The target is a YbjN domain-containing protein from Leptospira.

Target sequence: MFSNDTSMQIDSSFNSDKPNKINLANRWNQKMRYSRSYLDTDVRLIIESDFDYSGGVSEEAIREFLQKFQILNSQFTTSLILAE

Starting minibinder sequence: QQIINLQFLANPGGTQYMRIFINKPTKLILENVYEFIESPKEEVLKDFPGDIESEKEFERVLKEIKKLIKSV

A model of the two together, with the target as the first chain:
């Protein structure tokens, strides 16, 4: 990933042997906002979010982004555990 | 242009890794990233007592961020 913008990206990668990981990622992308999911080149399941602060940023905005990713990551982890 | 790449093992058992990429970091951003990693640390370690690998990973990343804050 390459960017000249002032930004932060957070992602989580999961080593999982579950079948149909592509379907899990696709359903996530269809129903969830503020993150995206995909398989990387090593077939690891990824969830990621970006935050652009090139226009200036308050501490509140930073905390809201981080807290939202924590929630999304937790929900994604639950979806992965329940998939079978 | 300064790019910071933090990568660490995010849960016991080694099944999840987290990465944080920060382009043009500020002290404010780094301080909040530190809190984001530190705040859940005790809850994670309580759920998996004796997981020395995860404890070392949290400590390593937190020390790295402290160094970065001083350099910014």
């Amino acid at each position: 990933m390459f960017s000249n913008d002032t930004s932060m990206q957070i992602d989580s990668s999961f080593n999982s042997d579950k079948p149909n990981k592509i379907n899990l990622a696709n359903r996530w992308n269809q129903k969830m906002r503020y993150s995206r999911s995909y398989l990387d080149t090593d077939v690891r399941l990824i969830i990621e979010s970006d935050f652009d602060y090139s226009g200036g940023v308050s501490e509140e905005a930073i905390r809201e982004f981080l807290q939202k990713f924590q929630i999304l990551n937790s929900q994604f982890t639950t979806s992965l555990i329940l998939a079978e | 242009q300064q790019i910071i790449n933090l990568q660490f093992l995010a849960n016991p058992g080694g099944t999840q890794y987290m990465r944080i990429f920060i382009n043009k970091p500020t002290k404010l951003i780094l301080e909040n990233v530190y809190e984001f990693i530190e705040s859940p640390k005790e809850e994670v370690l309580k759920d998996f007592p004796g997981d020395i690998e995860s404890e070392k990973e949290f400590e390593r990343v937190l020390k790295e961020i402290k160094k970065l804050i001083k350099s910014v």

All structures and binding effects described here are computed predictions, and experiments might show something different.

## Variant 1: Tyr17Asn

For Tyr17Asn, predicted binding is flat. Either residue at this binder strand position makes a backbone hydrogen bond with target Ser13, which may explain why the side chain matters little. Nearby, binder Thr15 loses its backbone bond to target Asn15. The starting design remains the parent, the best design so far.

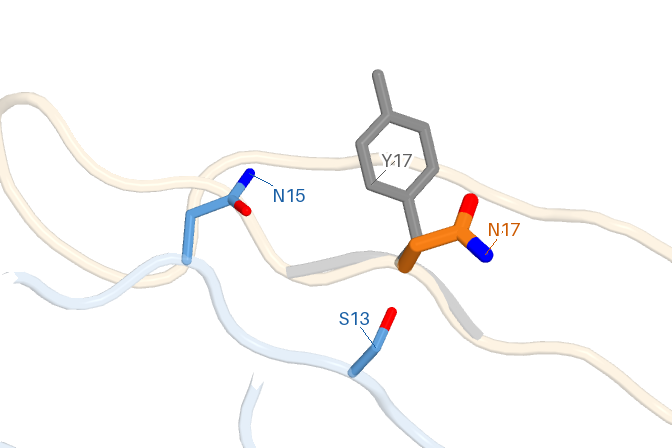
Binder Tyr17Asn beside target Ser13 and Asn15, with the old side chain gray, the new one orange and target residues blue. These views use one predicted model apiece and draw its polar contacts as dashes; the text follows the consensus of the predictions, so the two can differ.

## Variant 2: Phe21Ile and Asp47Lys

Phe21Ile with Asp47Lys gives a predicted affinity gain. Binder Ile21 keeps the backbone pairing and packing with target Gln9 but gives up target Met1, while binder Asn23 gains a hydrogen bond to target Ser7. Binder position 47 has no lasting contact before or after. Isoleucine's preference for strands may help, but neither replacement is tested alone. Both are carried forward.

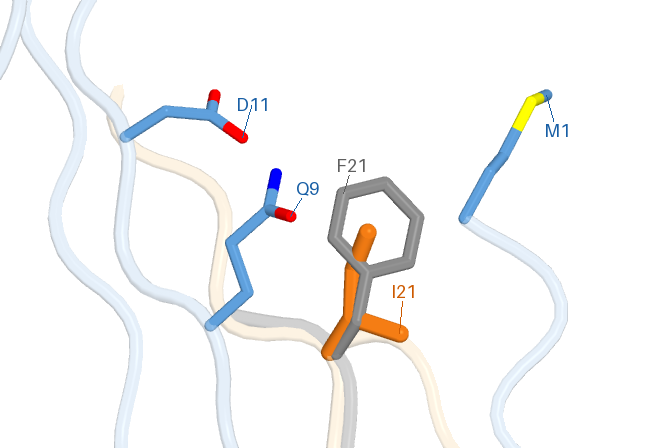
Binder Phe21Ile with target Met1, Gln9 and Asp11.

## Variant 3: Arg19Asn and Val33Ser

With Arg19Asn and Val33Ser, affinity is estimated to be far below the parent's. In the parent, Arg19 forms a backbone bond and a salt bridge with target Asp11, and Val33 grazes target Met8 and Leu66. The variant cannot be placed reliably on the target, so its contacts offer no explanation. The parent stays.

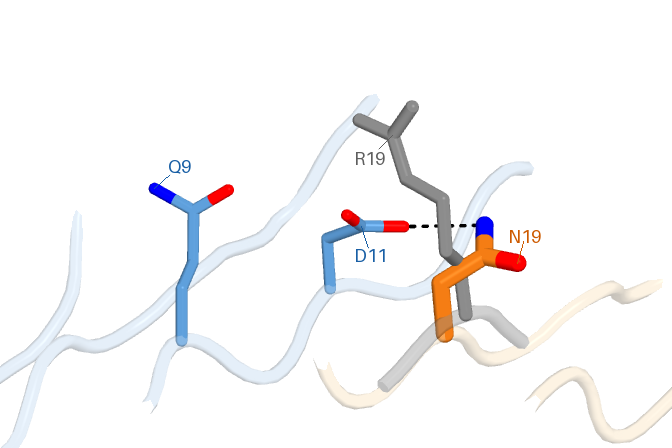
Binder Arg19Asn with target Gln9 and Asp11.

## Variant 4: Pro12Met and Pro25Thr

Relative to the parent, Pro12Met with Pro25Thr is predicted to make a much poorer binder. Of these binder loop residues, Pro12 has no persistent contact and Pro25 only brushes target Tyr53. The prolines may hold the loops in shape, but the modelled complex is too uncertain to tell. Neither replacement is kept.

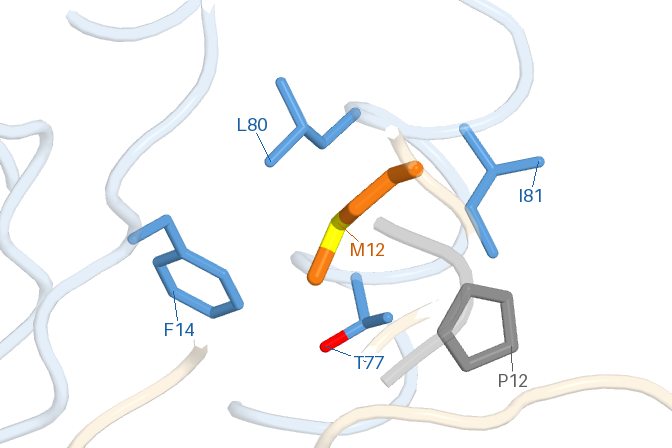
Binder Pro12Met with target Phe14, Thr77, Leu80 and Ile81.

## Variant 5: Asn11Gln and Ile29Tyr

For Asn11Gln with Ile29Tyr, predicted binding is sharply down. Binder position 11 stays clear of lasting contact. On the binder helix, Ile29 lies against target Met8, Tyr53 and Ile62, whereas tyrosine trades Met8 for target Val57 and hydrogen-bonds to its backbone. Binder Leu28 and Asn32 both lose target Ile62, suggesting that the ring crowds the helix. The pair is dropped.

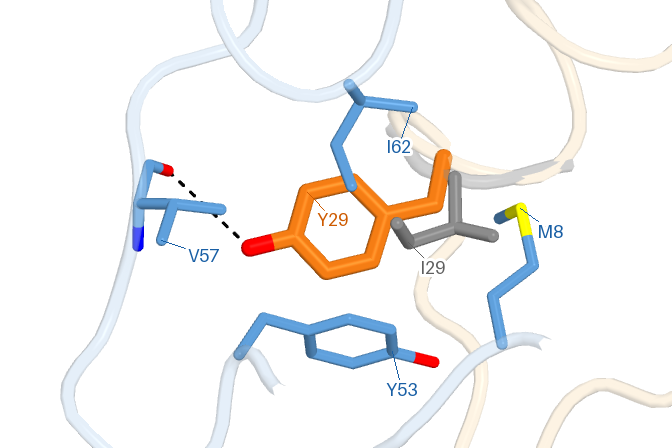
Binder Ile29Tyr with target Met8, Tyr53, Val57 and Ile62.

## Variant 6: Arg19Tyr and Asn23Lys

Arg19Tyr with Asn23Lys gives predicted parity. Binder Tyr19 loses the salt bridge to target Asp11 but rests against both Asp11 and Ser13. Binder Lys23 loses a side-chain hydrogen bond to target Ser7. Both positions keep their backbone bonds, which may matter more than these polar side-chain contacts. The parent is unchanged.

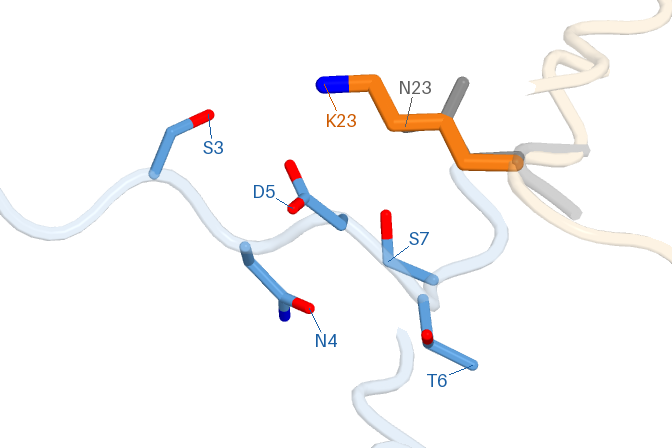
Binder Asn23Lys with target Ser3 through Ser7.

## Variant 7: Tyr17Gln and Asn32Val

With Tyr17Gln and Asn32Val, estimated affinity is close to the parent's. Binder Gln17 retains the backbone bond to target Ser13. Binder Val32 gives up hydrogen bonds to target Glu59 and Arg63 but lies against both, as well as Ile62, so packing may offset the loss. Neither replacement is adopted.

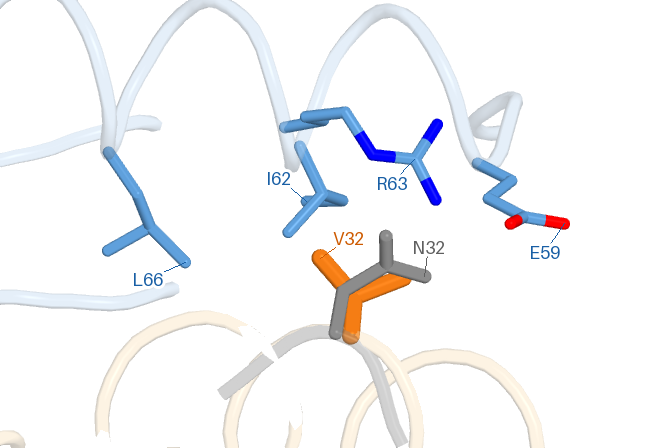
Binder Asn32Val with target Glu59, Ile62, Arg63 and Leu66.

## Variant 8: Tyr17Asn and Ile22Leu

Relative to the parent, Tyr17Asn with Ile22Leu is expected to make a better binder. The two positions keep their target partners, Ser13 and Met8 respectively. Elsewhere, binder Ala10, Asn11 and Val33 gain contact with target Phe14, Ile81 and Met8, in that order. Since Tyr17Asn alone is neutral in the starting design, leucine is the likelier contributor, perhaps by letting the binder settle more closely. Both enter the parent.

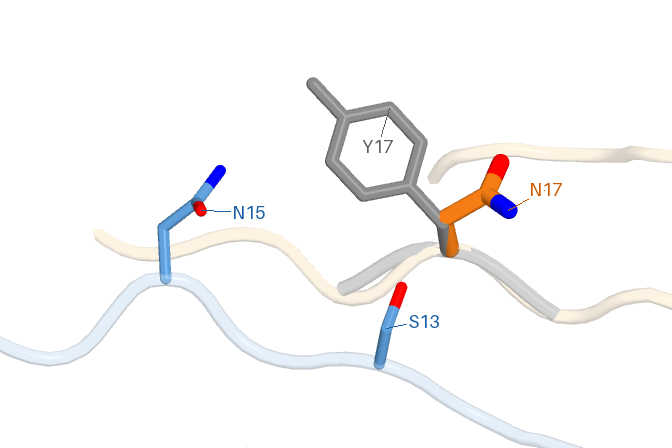
Binder Tyr17Asn with target Ser13 and Asn15.

## Variant 9: Ile20Val

The prediction for Ile20Val is that binding holds level. The shorter side chain still reaches target Met8 and Ile10 and apparently covers this hydrophobic patch adequately, although binder Ser39 and Glu43 lose target Gln70. The parent keeps isoleucine.

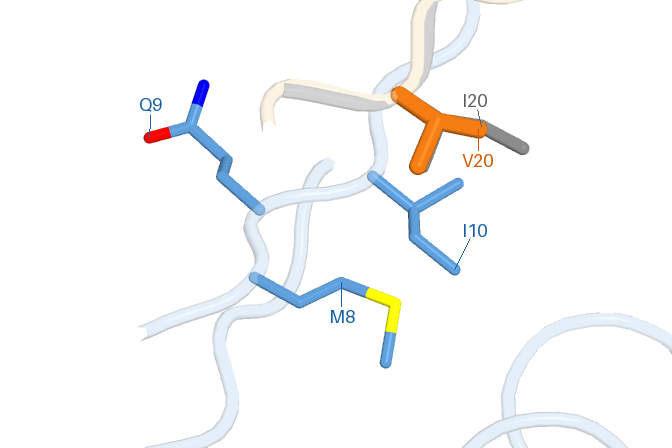
Binder Ile20Val with target Met8, Gln9 and Ile10.

## Variant 10: Thr15Tyr and Phe36Gly

Thr15Tyr with Phe36Gly brings a large predicted affinity loss. Binder Tyr15 gains backbone pairing and packing with target Asn15. However, binder Phe36 spans target Ile10, Leu66 and Gln70, while glycine scarcely reaches the last two, and the binder shifts position. Removing the ring probably leaves a hydrophobic gap, though its effect is not isolated. The parent stands.

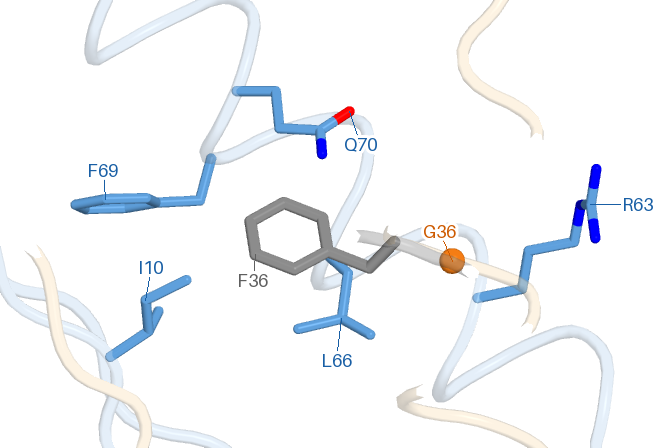
Binder Phe36Gly with target Ile10, Arg63, Leu66, Phe69 and Gln70.

## Variant 11: Leu22Thr and Lys24Phe

With Leu22Thr and Lys24Phe, affinity is estimated to be much lower than the parent's. Binder Thr22 still meets target Met8 but brings a hydroxyl to a nonpolar partner. Binder position 24 leaves target Thr6 for Met8, Tyr53, Val57 and Ile62, and binder Asn23 loses its backbone bond to target Ser7. Added polarity or frayed strand pairing may outweigh the new packing. Both replacements are discarded.

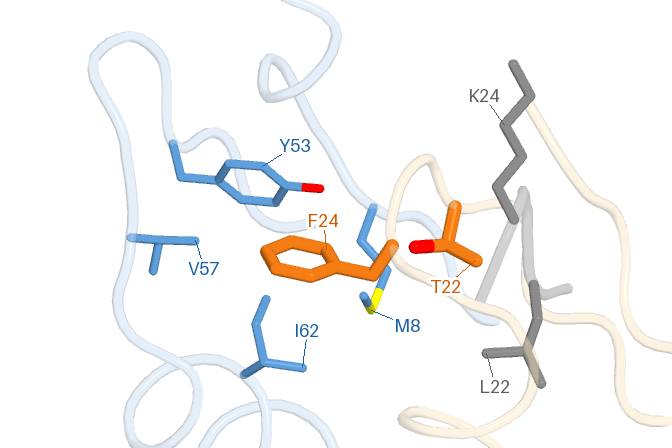
Binder Lys24Phe and Leu22Thr with target Met8, Tyr53, Val57 and Ile62, with the old binder superimposed on the new pose.

## Variant 12: Gln1Leu and Ile29Phe

Against the parent, Gln1Leu with Ile29Phe is modelled as a far weaker binder. Binder position 1 loses only a glancing contact with target Met1, and Phe29 keeps isoleucine's target partners, Met8, Tyr53 and Ile62. More distant contacts, from binder Ala10, Ser39 and Glu43, disappear. This second setback with a ring at position 29 suggests limited room, though neither ring is tested alone. The parent is retained.

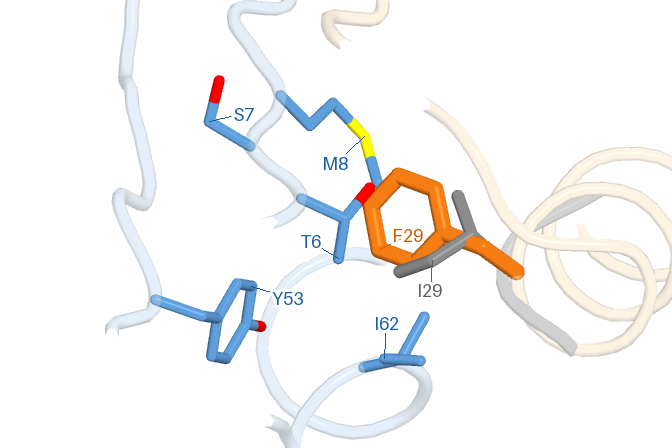
Binder Ile29Phe with target Thr6, Ser7, Met8, Tyr53 and Ile62.

## Variant 13: Gly14Ile

For Gly14Ile, predicted binding is up. Glycine makes no stable contact, whereas isoleucine rests against target Phe14, and neighboring binder Thr15 regains its backbone bond to target Asn15. A branched hydrophobic side chain plausibly both covers the ring and steadies the end of the strand. This variant becomes the parent.

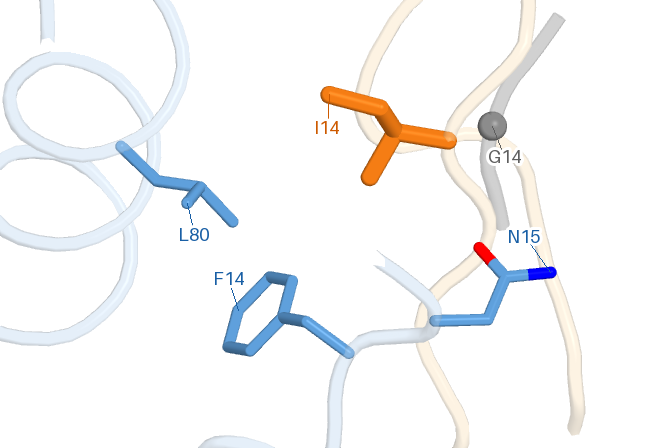
Binder Gly14Ile with target Phe14, Asn15 and Leu80.

## Variant 14: Ala10Gln and Asn11Met

Ala10Gln with Asn11Met leads to a predicted affinity loss. Binder position 10 exchanges target Phe14 for Thr77, while position 11 keeps target Ile81. Binder Ser39, Pro40 and Glu43 all lose target Gln70, so the longer side chains may disturb the seating of the helix. Neither is carried forward.

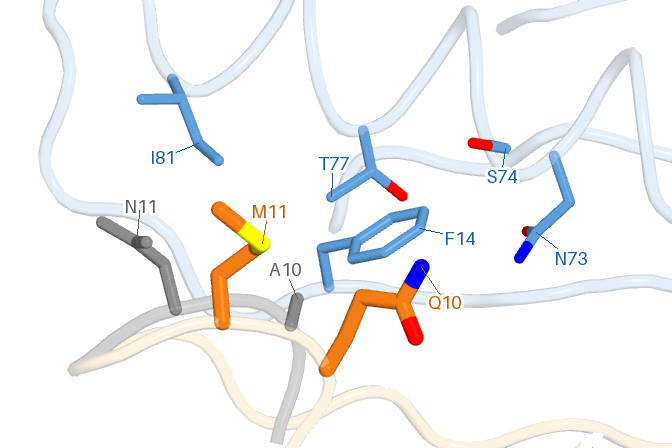
Binder Ala10Gln and Asn11Met with target Phe14, Asn73, Ser74, Thr77 and Ile81.

## Variant 15: Gln16Glu

The Gln16Glu variant's affinity is estimated to be near the parent's. Glutamate preserves the hydrogen bonds to target Ser12 and Asn73 and the contact with target Phe14, adding some packing against Ser12. Shape and hydrogen bonding seem to count for more than charge here. The parent keeps glutamine.

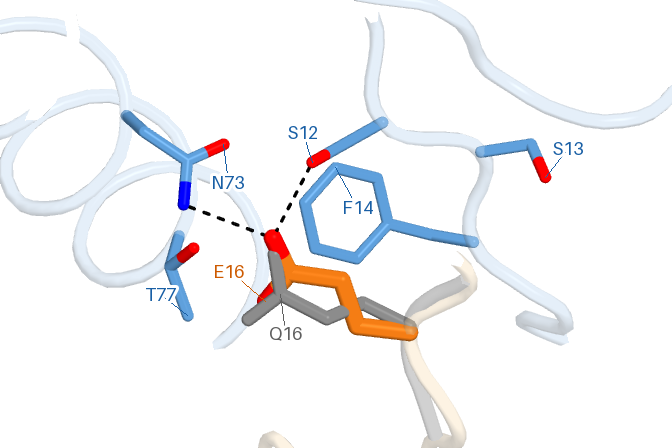
Binder Gln16Glu with target Ser12, Ser13, Phe14, Asn73 and Thr77.

## Variant 16: Asn11Pro and Ile21Leu

Relative to the parent, Asn11Pro with Ile21Leu is predicted to make a poorer binder. Binder Pro11 touches target Thr77 as well as Ile81, and binder Leu21 retains target Gln9. However, binder Ala10 loses target Phe14, and binder Asn23 loses its side-chain bond to target Ser7 while gaining one to the Asp5 backbone. Either replacement could make its strand less stable. Both are set aside.

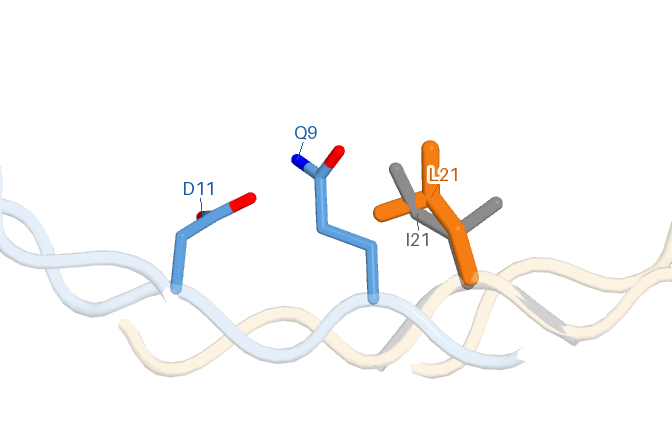
Binder Ile21Leu with target Gln9 and Asp11.

## Variant 17: Glu35Asp

For Glu35Asp, computed binding is essentially unchanged. In the parent, Glu35 only skims target Arg63, so there is probably little to lose when the shorter aspartate falls out of reach. Binder Asn32 also loses its hydrogen bond to that arginine. The replacement is not kept.

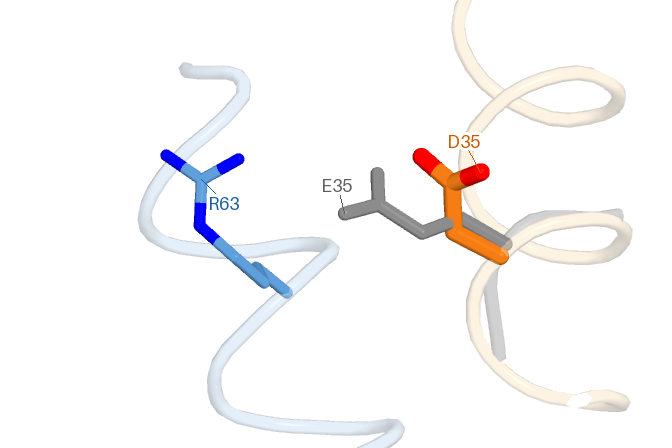
Binder Glu35Asp with target Arg63.

## What the predictions favor

The best design is variant 13, which carries Gly14Ile, Tyr17Asn, Phe21Ile, Ile22Leu and Asp47Lys. It is predicted to bind far better than the start, and its interface is modelled with confidence.

Final sequence: QQIINLQFLANPGITQNMRIILNKPTKLILENVYEFIESPKEEVLKKFPGDIESEKEFERVLKEIKKLIKSV

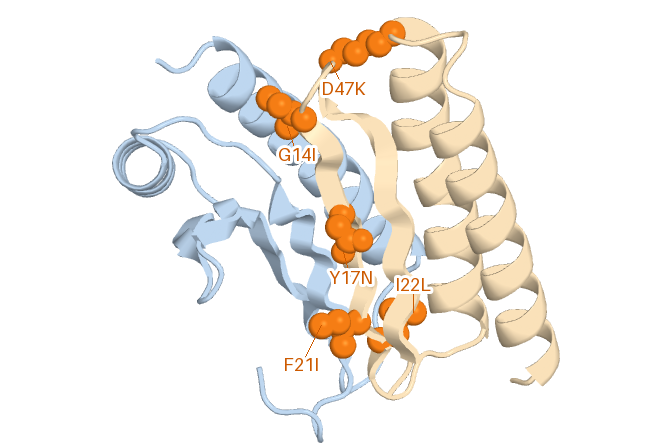
The final complex, with the target pale blue, the binder pale orange and side chains that differ from the start as orange spheres.

The predictions favor a binder strand whose positions 15, 17, 19, 21 and 23 pair through the backbone with target Asn15, Ser13, Asp11, Gln9 and Ser7. Several of these accept different side chains, particularly position 17. Alongside them, the binder benefits from hydrophobic residues: isoleucine at 14 against target Phe14, and methionine at 18, isoleucine or valine at 20 and leucine at 22 over target Ile10 and Met8. Glutamine or glutamate at 16 links target Ser12 and Asn73.

On the binder helix, the favored residues are aliphatic Ile29 against target Tyr53 and Ile62, and aromatic Phe36 against target Ile10, Leu66 and Gln70. Position 32 takes asparagine or valine.

The changes to avoid come from paired replacements, so each is a suspect only: a ring at binder position 24 or 29, glycine at 36, small polar residues at 19, 22 or 33, longer side chains at 10 and 11, proline at 11 with leucine at 21, and removal of the loop prolines. Extra local contacts do not ensure better predicted binding when strand pairing or helix packing is lost.